The target is an epoxide hydrolase from the Terrabacteria group, possibly a single domain of it.

Target sequence: MTTTEEFMSALQNAESSKDPSGLVALHAGDVTLSNLTSKTWKGTEGAQEFWERYLGDFETIHSEFTHHHESGGQGVMEWNAKGKLKNGDDIEYRGVSIIEIKDGKVGAFRTYYDSAAFVNPAQD

Starting nanobody, numbered sequentially along the chain: EVQLVESGGGLVQAGESLRLSCAASGSTDDLFLWGWYRQPPGKQREGVAAILGSGIVGYAESVKGRFAISKANAKNTVYLQMNSLRPEDTAVYYCKVTDTYNKYWGQGTQVTVSS

This is the structural model for those sequences.
């Protein structure tokens, strides 16, 4: 089982359990994480914060990985995500996530997604 | 209850920048979704940008790359940096914030972009 496959499984487990500890354990001690903001989270504490905040935005969230590839120390994952925000609004969006792999651990995580999905269910 | 105060609107020329601010006060501890919406003249209100507590951000395609949403947690304030403004960005801009049970809207601030 590749590091990318372990990551995908651990992410889905974190989503279902709301406990990111198994996912965070896959990250290198000097990991960096980024999303579409200008912030970069760093280190084990950064990874814990990143995934806790991610899970905390949703009442429910599930990522379905539709394609993945691992080569040259890099994993690329295409996914669809469905869930509910904390206020009960449904959310569905898709994206791509990339991990850089060092010694079987995640050394960097970057994610890119359909950002318009988060502005449109605000019609009240 | 949450009260919202928007500021930073005005009249500018195409290509210029503006920064909108929205300060939230009251029972703000449970807010988790902050957004900017706009209503162009004669059109329905549309979403512009949103930010969640995790730092997840979303942008409408028409503003992606030109606008940036950010939040100052210590000030309970969300910002919209609007660069490279175009006449079609002319609208009343509204701040919206959401907790588990309620959605709160600001009064709106006018942005007018002349050619």
């Amino acid at each position: 089982m590749t590091t990318t496959e372990e990551f995908m499984s651990a992410l889905q487990n974190a989503e279902s359990s709301k406990d990111p500890s198994g996912l965070v354990a896959l990250h290198a001690g000097d990991v960096t994480l980024s999303n579409l903001t200008s912030k970069t989270w760093k280190g084990t504490e950064g990874a814990q914060e990143f995934w806790e905040r991610y899970l905390g935005d949703f009442e429910t969230i599930h990522s379905e990985f539709t394609h993945h590839h691992e080569s040259g120390g890099q994993g690329v994952m295409e996914w669809n995500a469905k869930g509910k925000l904390k206020n009960g609004d449904d959310i569905e969006y898709r994206g791509v996530s990339i991990i850089e792999i060092k010694d079987g651990k995640v050394g960097a995580f970057r994610t890119y997604y359909d950002s318009a999905a988060f502005v449109n269910p605000a019609q009240d | 209850e949450v009260q919202l105060v928007e500021s930073g609107g005005g009249l500018v020329q195409a290509g210029e920048s503006l920064r909108l601010s929205c300060a939230a006060s009251g029972s703000t501890d449970d807010l988790f979704l902050w957004g900017w919406y706009r209503q162009p003249p004669g059109k329905q209100r549309e979403g512009v940008a949103a930010i969640l507590g995790s730092g997840i951000v979303g942008y409408a395609e028409s503003v992606k790359g030109r606008f940036a949403i950010s939040k100052a947690n210590a000030k309970n304030t969300v910002y919209l940096q609007m660069n490279s403004l175009r006449p079609e960005d002319t609208a009343v801009y509204y701040c919206k914030v959401t907790d588990t049970y309620n959605k709160y809207w600001g009064q709106g601030t006018q942005v007018t972009v002349s050619s």

Every structure and every change in binding described here is a computed prediction, not a measurement.

## Round 1: L52R

Problem: The binder's Leu52, in CDR2, rests against target Asp57 and Phe118. Does L52R gain or lose predicted affinity?

Solution: It loses predicted affinity, and no reliable pose emerges. Arginine might pair with the aspartate, but its charge is probably a poor match for the phenylalanine.

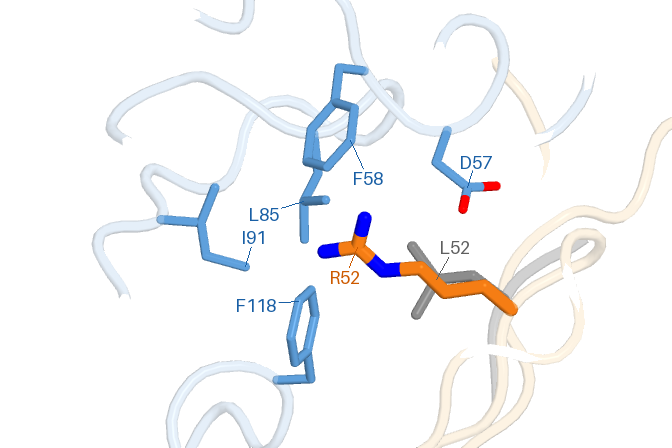
L52R near target Asp57 and Phe118, with the old side chain gray, the new one orange and target residues blue. Throughout, dashed lines are the polar contacts of just the one model drawn; the description keeps to bonds found in a majority of the models.

## Round 2: I56A

Problem: The binder's Ile56 nestles among target Phe58, Tyr113 and Phe118. Which way does I56A move predicted binding?

Solution: Neither way, and Ile56 stays. Alanine should fill this aromatic site less fully, but the pose is too uncertain to show why there is no penalty.

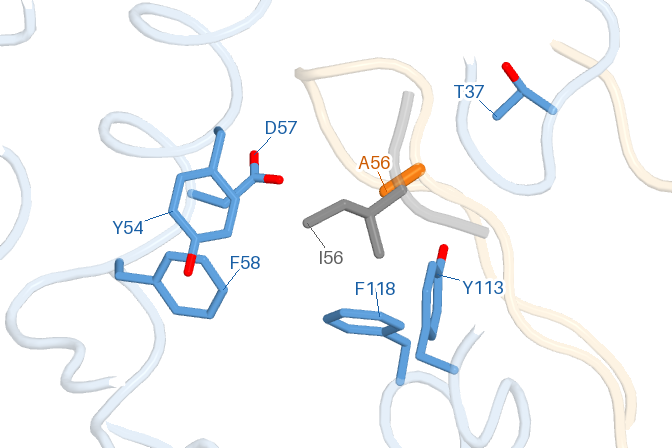
I56A with target Phe58, Tyr113 and Phe118.

## Round 3: L52E

Problem: L52E puts an acid in place of the binder leucine touching target Asp57 and Phe118. Is it worth keeping?

Solution: No, predicted binding declines, with no trustworthy pose. Both charges have now fared worse, suggesting a preference for a nonpolar side chain.

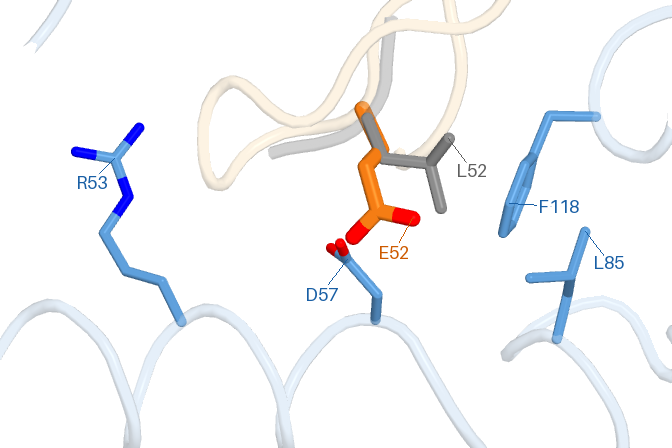
L52E, laid onto the earlier design's pose, near target Asp57 and Phe118.

## Round 4: V57I

Problem: The binder's Val57 touches target Leu36 and Thr37, and its backbone hydrogen-bonds to Tyr113. Does V57I gain or lose affinity?

Solution: Neither in the prediction, so valine stays. Isoleucine retains only the Thr37 contact, and binder Thr98 leaves target Asn87. These losses do not explain the even result.

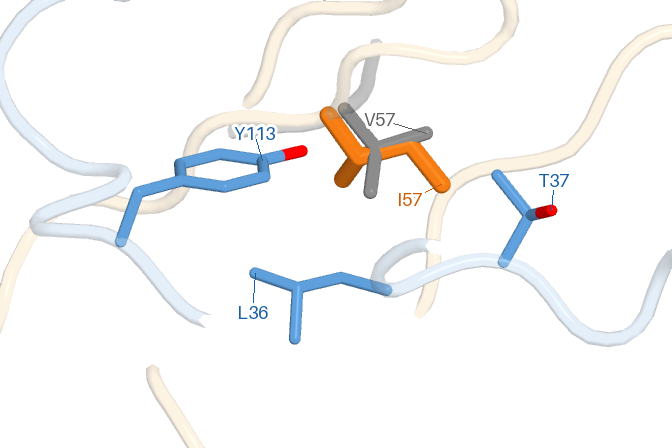
V57I with target Leu36, Thr37 and Tyr113.

## Round 5: T100V

Problem: The binder's Thr100, in CDR3, grazes target Lys86 and Asn87. In which direction does T100V shift binding?

Solution: No shift is predicted, and the starting design remains the running best. The pose is uncertain, though a small effect is plausible for so peripheral a residue.

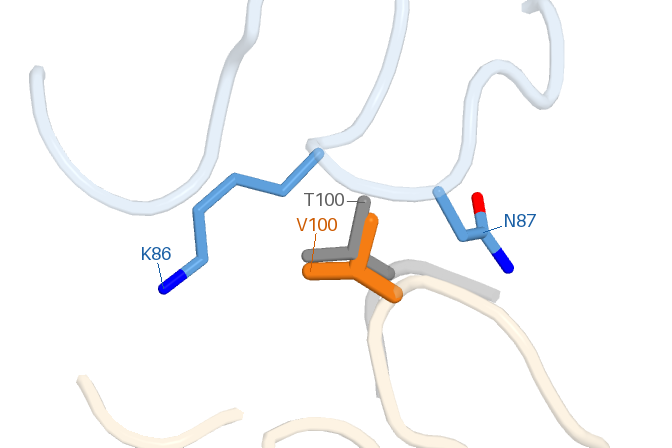
T100V beside target Lys86 and Asn87.

## Round 6: G55D

Problem: The binder's Gly55, in CDR2, only brushes target Asn35, Thr37 and Arg53. Would G55D be worth adopting?

Solution: Yes, predicted binding improves greatly, making this the running best. Asp55 forms a salt bridge with target Lys39, leans on Trp41 and hydrogen-bonds through its backbone to Asn35. Binder Phe32 also reaches target Leu85. The acid probably exploits a positive charge that glycine left unused.

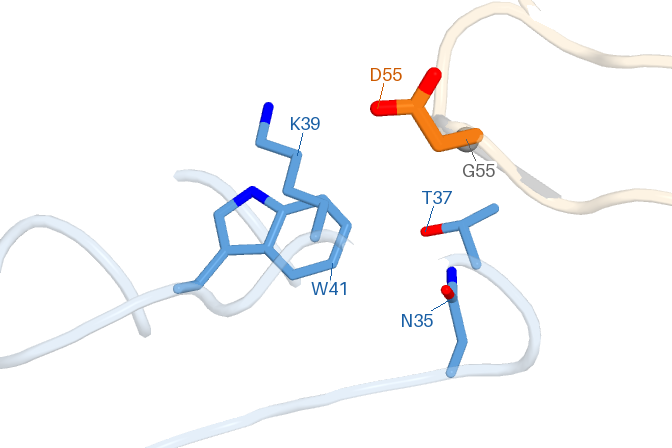
G55D with target Asn35, Lys39 and Trp41.

## Round 7: F32W

Problem: The binder's Phe32, in CDR1, lies against target Leu85, Lys86 and Asn87. Does F32W raise or lower affinity?

Solution: It sharply lowers predicted affinity. Tryptophan misses Leu85, while binder Gly53 loses its backbone hydrogen bond to target Asp57 and binder Ile56 leaves target Phe58. The larger ring seems to unsettle neighboring CDR2.

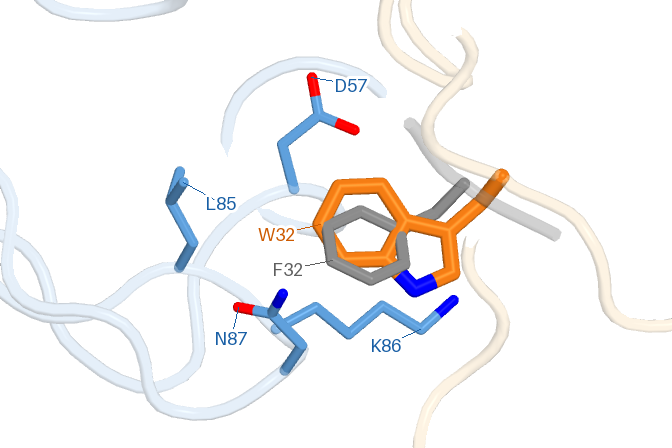
F32W with target Leu85, Lys86 and Asn87.

## Round 8: I56Y

Problem: I56Y replaces the binder isoleucine lodged among target Phe58, Tyr113 and Phe118. Which way does binding move?

Solution: Downward, in the model. Tyrosine trades target Phe58 for Tyr54, and binder Gly53 loses its bond to target Asp57. Since alanine made little difference, excess bulk is the likely trouble.

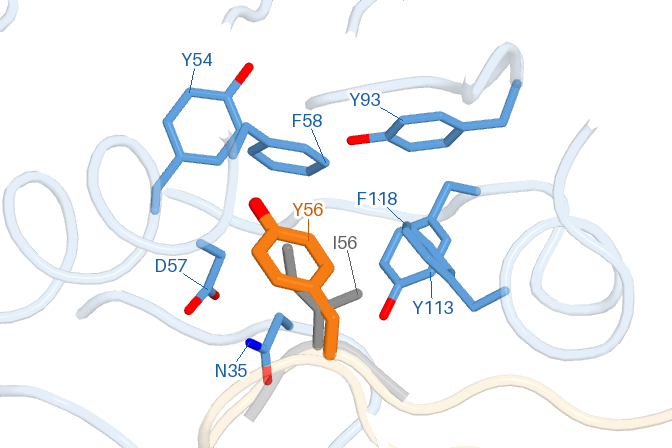
I56Y among target Tyr54, Phe58, Tyr113 and Phe118.

## Round 9: T98V

Problem: The binder's Thr98, in CDR3, sits against target Asn87. Does T98V earn a place?

Solution: Yes, predicted binding improves, and it joins G55D in the running best. Valine touches the same Asn87, so the contacts do not explain the gain. A methyl may suit this spot better than a hydroxyl.

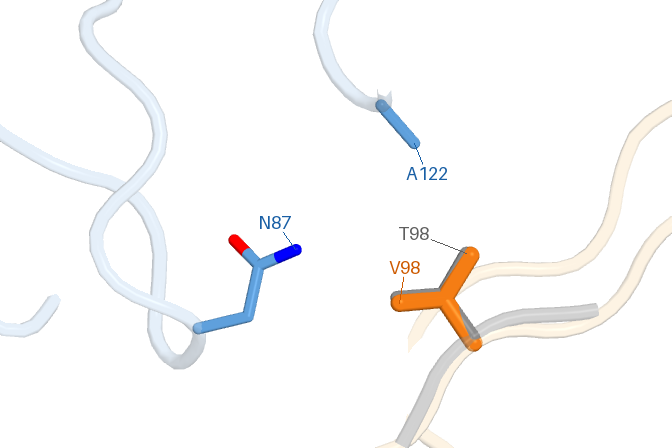
T98V with target Asn87 and Ala122.

## Round 10: T100V

Problem: Binder Thr100 still skims target Lys86 and Asn87. With Asp55 and Val98 in place, does T100V gain or lose affinity?

Solution: It loses predicted affinity. Valine is just as peripheral, and binder Tyr59 even gains a backbone hydrogen bond to target Ser115, leaving the decline unexplained. This substitution was neutral earlier, so the background may matter.

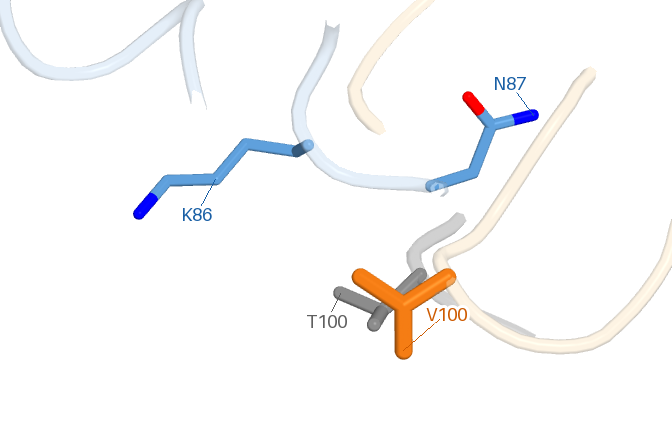
T100V near target Lys86 and Asn87.

## Round 11: G53Q

Problem: The binder's Gly53 makes a backbone hydrogen bond to target Asp57. In which direction does G53Q take binding?

Solution: Upward, by prediction, and G53Q enters the running best. Gln53 hydrogen-bonds to target Asp57 and Arg53, the latter through both partners' backbones. Binder Tyr59 gains its bond to target Ser115, though binder Ser54 loses a backbone bond to Asp57. A long polar side chain seems to suit this charged helix surface.

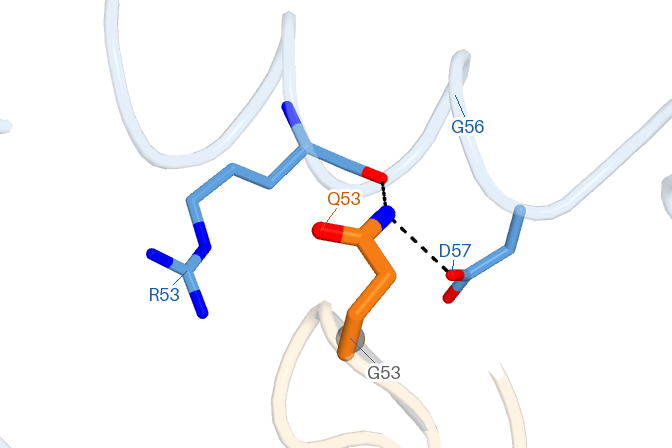
G53Q with target Arg53, Gly56 and Asp57.

## Round 12: F32Q

Problem: F32Q swaps the binder ring lying along target Leu85, Lys86 and Asn87 for an amide. Is it worth keeping?

Solution: No, predicted binding falls steeply. Glutamine touches only Lys86, and binder Gln53 loses its hydrogen bonds, although Ser54 regains its backbone bond to target Asp57. The phenyl ring probably both covers this loop and steadies CDR2.

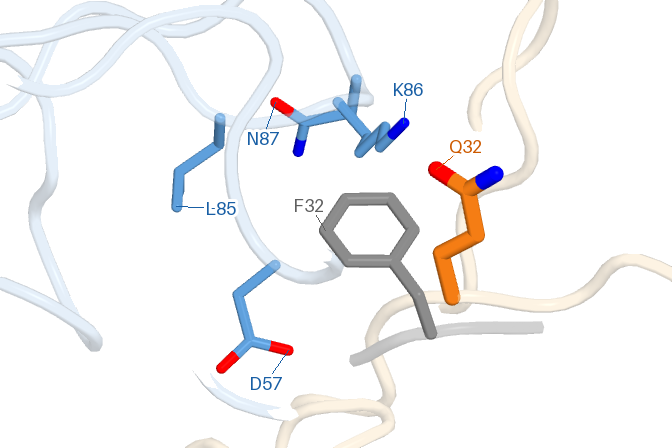
F32Q with target Leu85, Lys86 and Asn87.

## Round 13: V57L

Problem: Binder Val57 contacts target Leu36 and Thr37, with a backbone bond to Tyr113. Does V57L gain or lose affinity?

Solution: Neither; predicted affinity holds, and valine stays. Leucine preserves these contacts. Binder Gln53 settles against target Asp57, but binder Tyr59 loses its bond to target Ser115 and binder Glu61 nears the like-charged target Asp114. Similar aliphatic side chains appear interchangeable here.

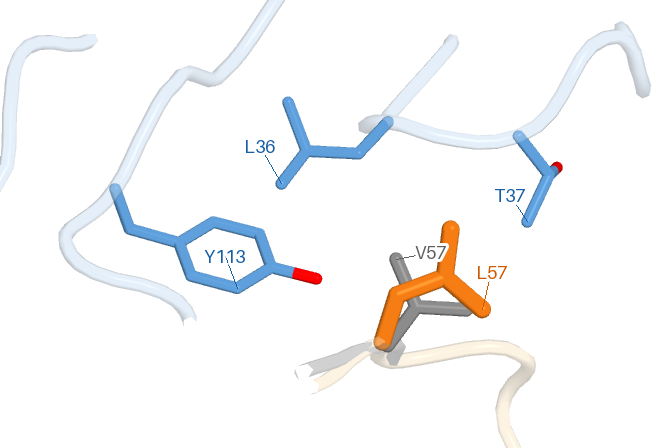
V57L with target Leu36, Thr37 and Tyr113.

## Round 14: F32Y

Problem: F32Y adds a hydroxyl to the binder ring touching target Leu85, Lys86 and Asn87. Which way does binding go?

Solution: Predicted binding deteriorates. Tyrosine keeps those contacts and adds hydrogen bonds to Asn87, so the contacts alone cannot explain it. Stripping water from the hydroxyl may cost more than the bonds repay.

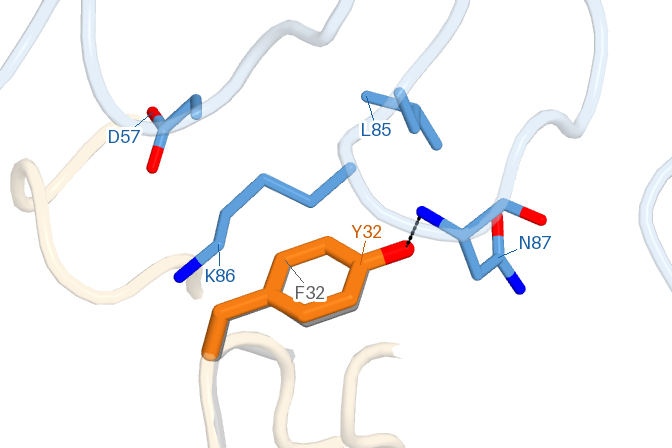
F32Y with target Leu85, Lys86 and Asn87.

## Round 15: G58L

Problem: The binder's Gly58 makes only glancing contact with target Ser115, Phe118 and Val119. Should G58L be kept?

Solution: No, predicted binding declines sharply. Leucine meets target Ile91, Ala116 and Phe118, but the pose shifts. Binder Tyr37 and Arg45 find new partners, while Phe32 loses target Leu85 and Asn87, and Leu52 loses target Phe118. The original pose apparently has no room for leucine.

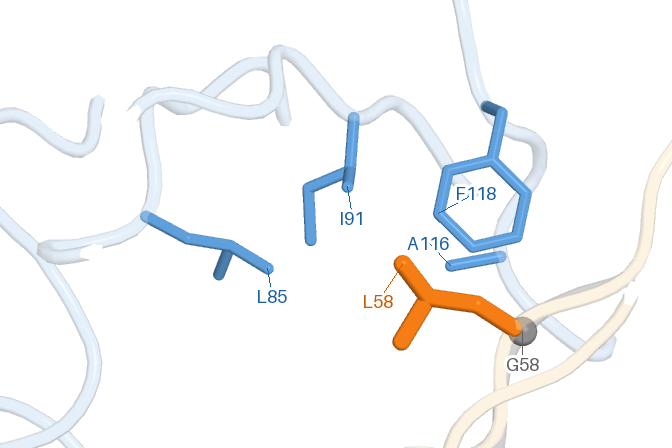
G58L near target Ile91, Ala116 and Phe118, with the old binder laid onto the new pose.

## Round 16: L52R

Problem: Binder Leu52 still lies against target Asp57 and Phe118. On the present running best, does L52R gain or lose affinity?

Solution: It loses a great deal of predicted affinity. Arginine keeps both contacts, reaches target Leu85 and forms a salt bridge with Asp57, while binder Tyr59 loses its bond to target Ser115. The bridge probably cannot pay for placing a charge among nonpolar residues.

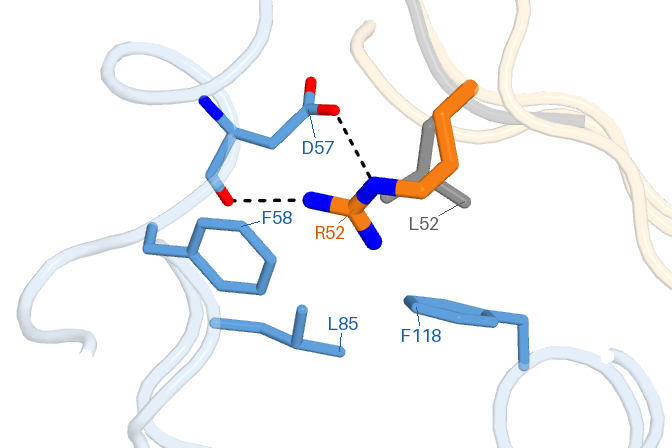
L52R with target Asp57, Leu85 and Phe118.

## Round 17: V57T

Problem: V57T puts a hydroxyl on the binder side chain touching target Leu36 and Thr37. In which direction does binding change?

Solution: Steeply downward, in the prediction. The backbone bond to target Tyr113 survives, but both packing contacts vanish, as does the bridge from binder Asp55 to target Lys39. With isoleucine and leucine tolerated, polarity is the likely cause.

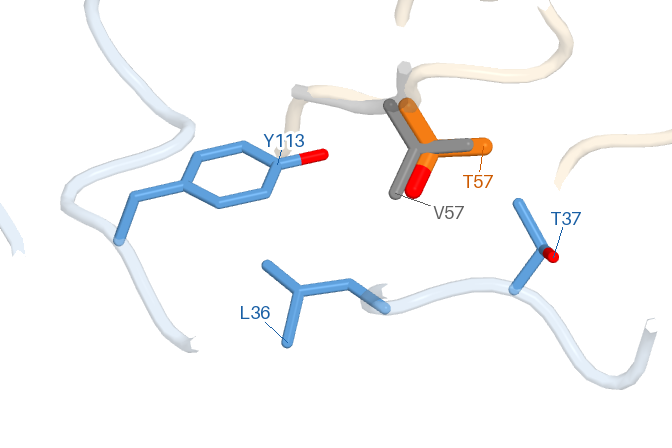
V57T with target Leu36, Thr37 and Tyr113.

## Round 18: Q53E

Problem: The binder's Gln53 hydrogen-bonds to target Arg53 and Asp57. Is Q53E worth adopting?

Solution: Not especially; predicted binding barely changes, and glutamine stays. Glutamate forms a salt bridge with Arg53, and both it and binder Ser54 make backbone bonds to Asp57. These appear to offset the bonds glutamine made.

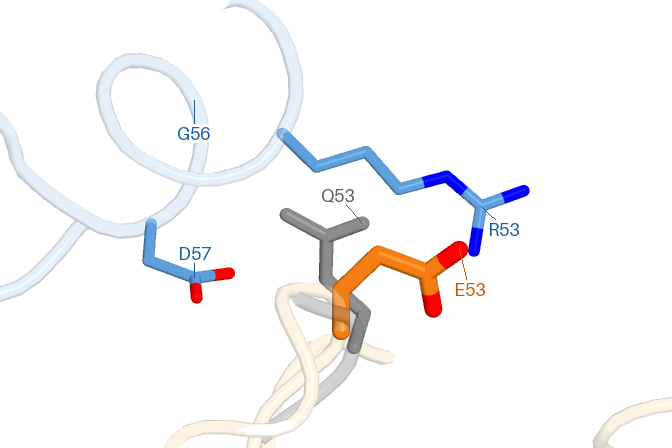
Q53E with target Arg53, Gly56 and Asp57.

## Round 19: L33N

Problem: The binder's Leu33, in CDR1, scarcely reaches target Leu85. Does L33N gain or lose affinity?

Solution: It loses heavily in predicted affinity. Asparagine merely grazes target Lys86. Binder Phe32 loses target Leu85, and binder Gln53 loses its bonds to target Arg53, though Ser54 regains its backbone bond to target Asp57. Leu33 may help hold both loops in position.

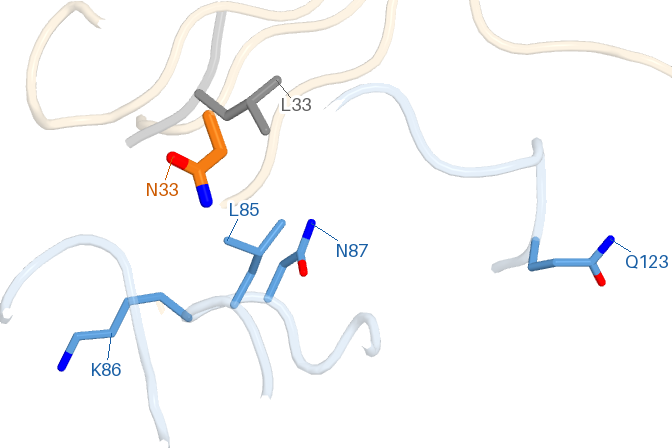
L33N near target Leu85, Lys86 and Asn87.

## What the predictions favor

The best design overall carries G53Q+G55D+T98V. It is predicted to bind far better than the start, with a confidently modelled interface.

Final sequence: EVQLVESGGGLVQAGESLRLSCAASGSTDDLFLWGWYRQPPGKQREGVAAILQSDIVGYAESVKGRFAISKANAKNTVYLQMNSLRPEDTAVYYCKVVDTYNKYWGQGTQVTVSS

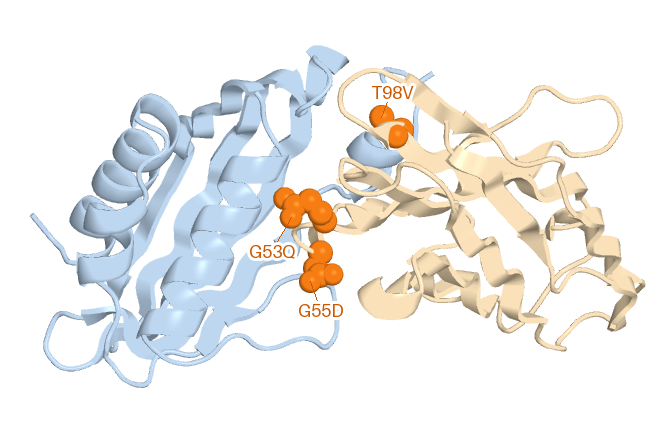
The whole final complex, with the target pale blue, the binder pale orange and side chains that differ from the start as orange spheres.

CDR2 carries much of the interface. The predictions favor aspartate at binder position 55, which in the final model pairs with target Lys39 and Arg53, and glutamine or glutamate at 53, facing target Arg53 and Asp57. Around these they favor nonpolar packing: leucine at 52 against target Phe118, a modest side chain such as isoleucine at 56 in the aromatic site, and valine, isoleucine or leucine at 57 beside target Thr37. Position 58 does better as glycine than as leucine.

Along the target loop around Asn87, the predictions favor binder Phe32, Leu33, Val98 and Thr100. They argue against charge at 52, added bulk at 32, 56 or 58, and polar replacements at 32, 33 or 57, even where a new hydrogen bond or salt bridge comes with the change.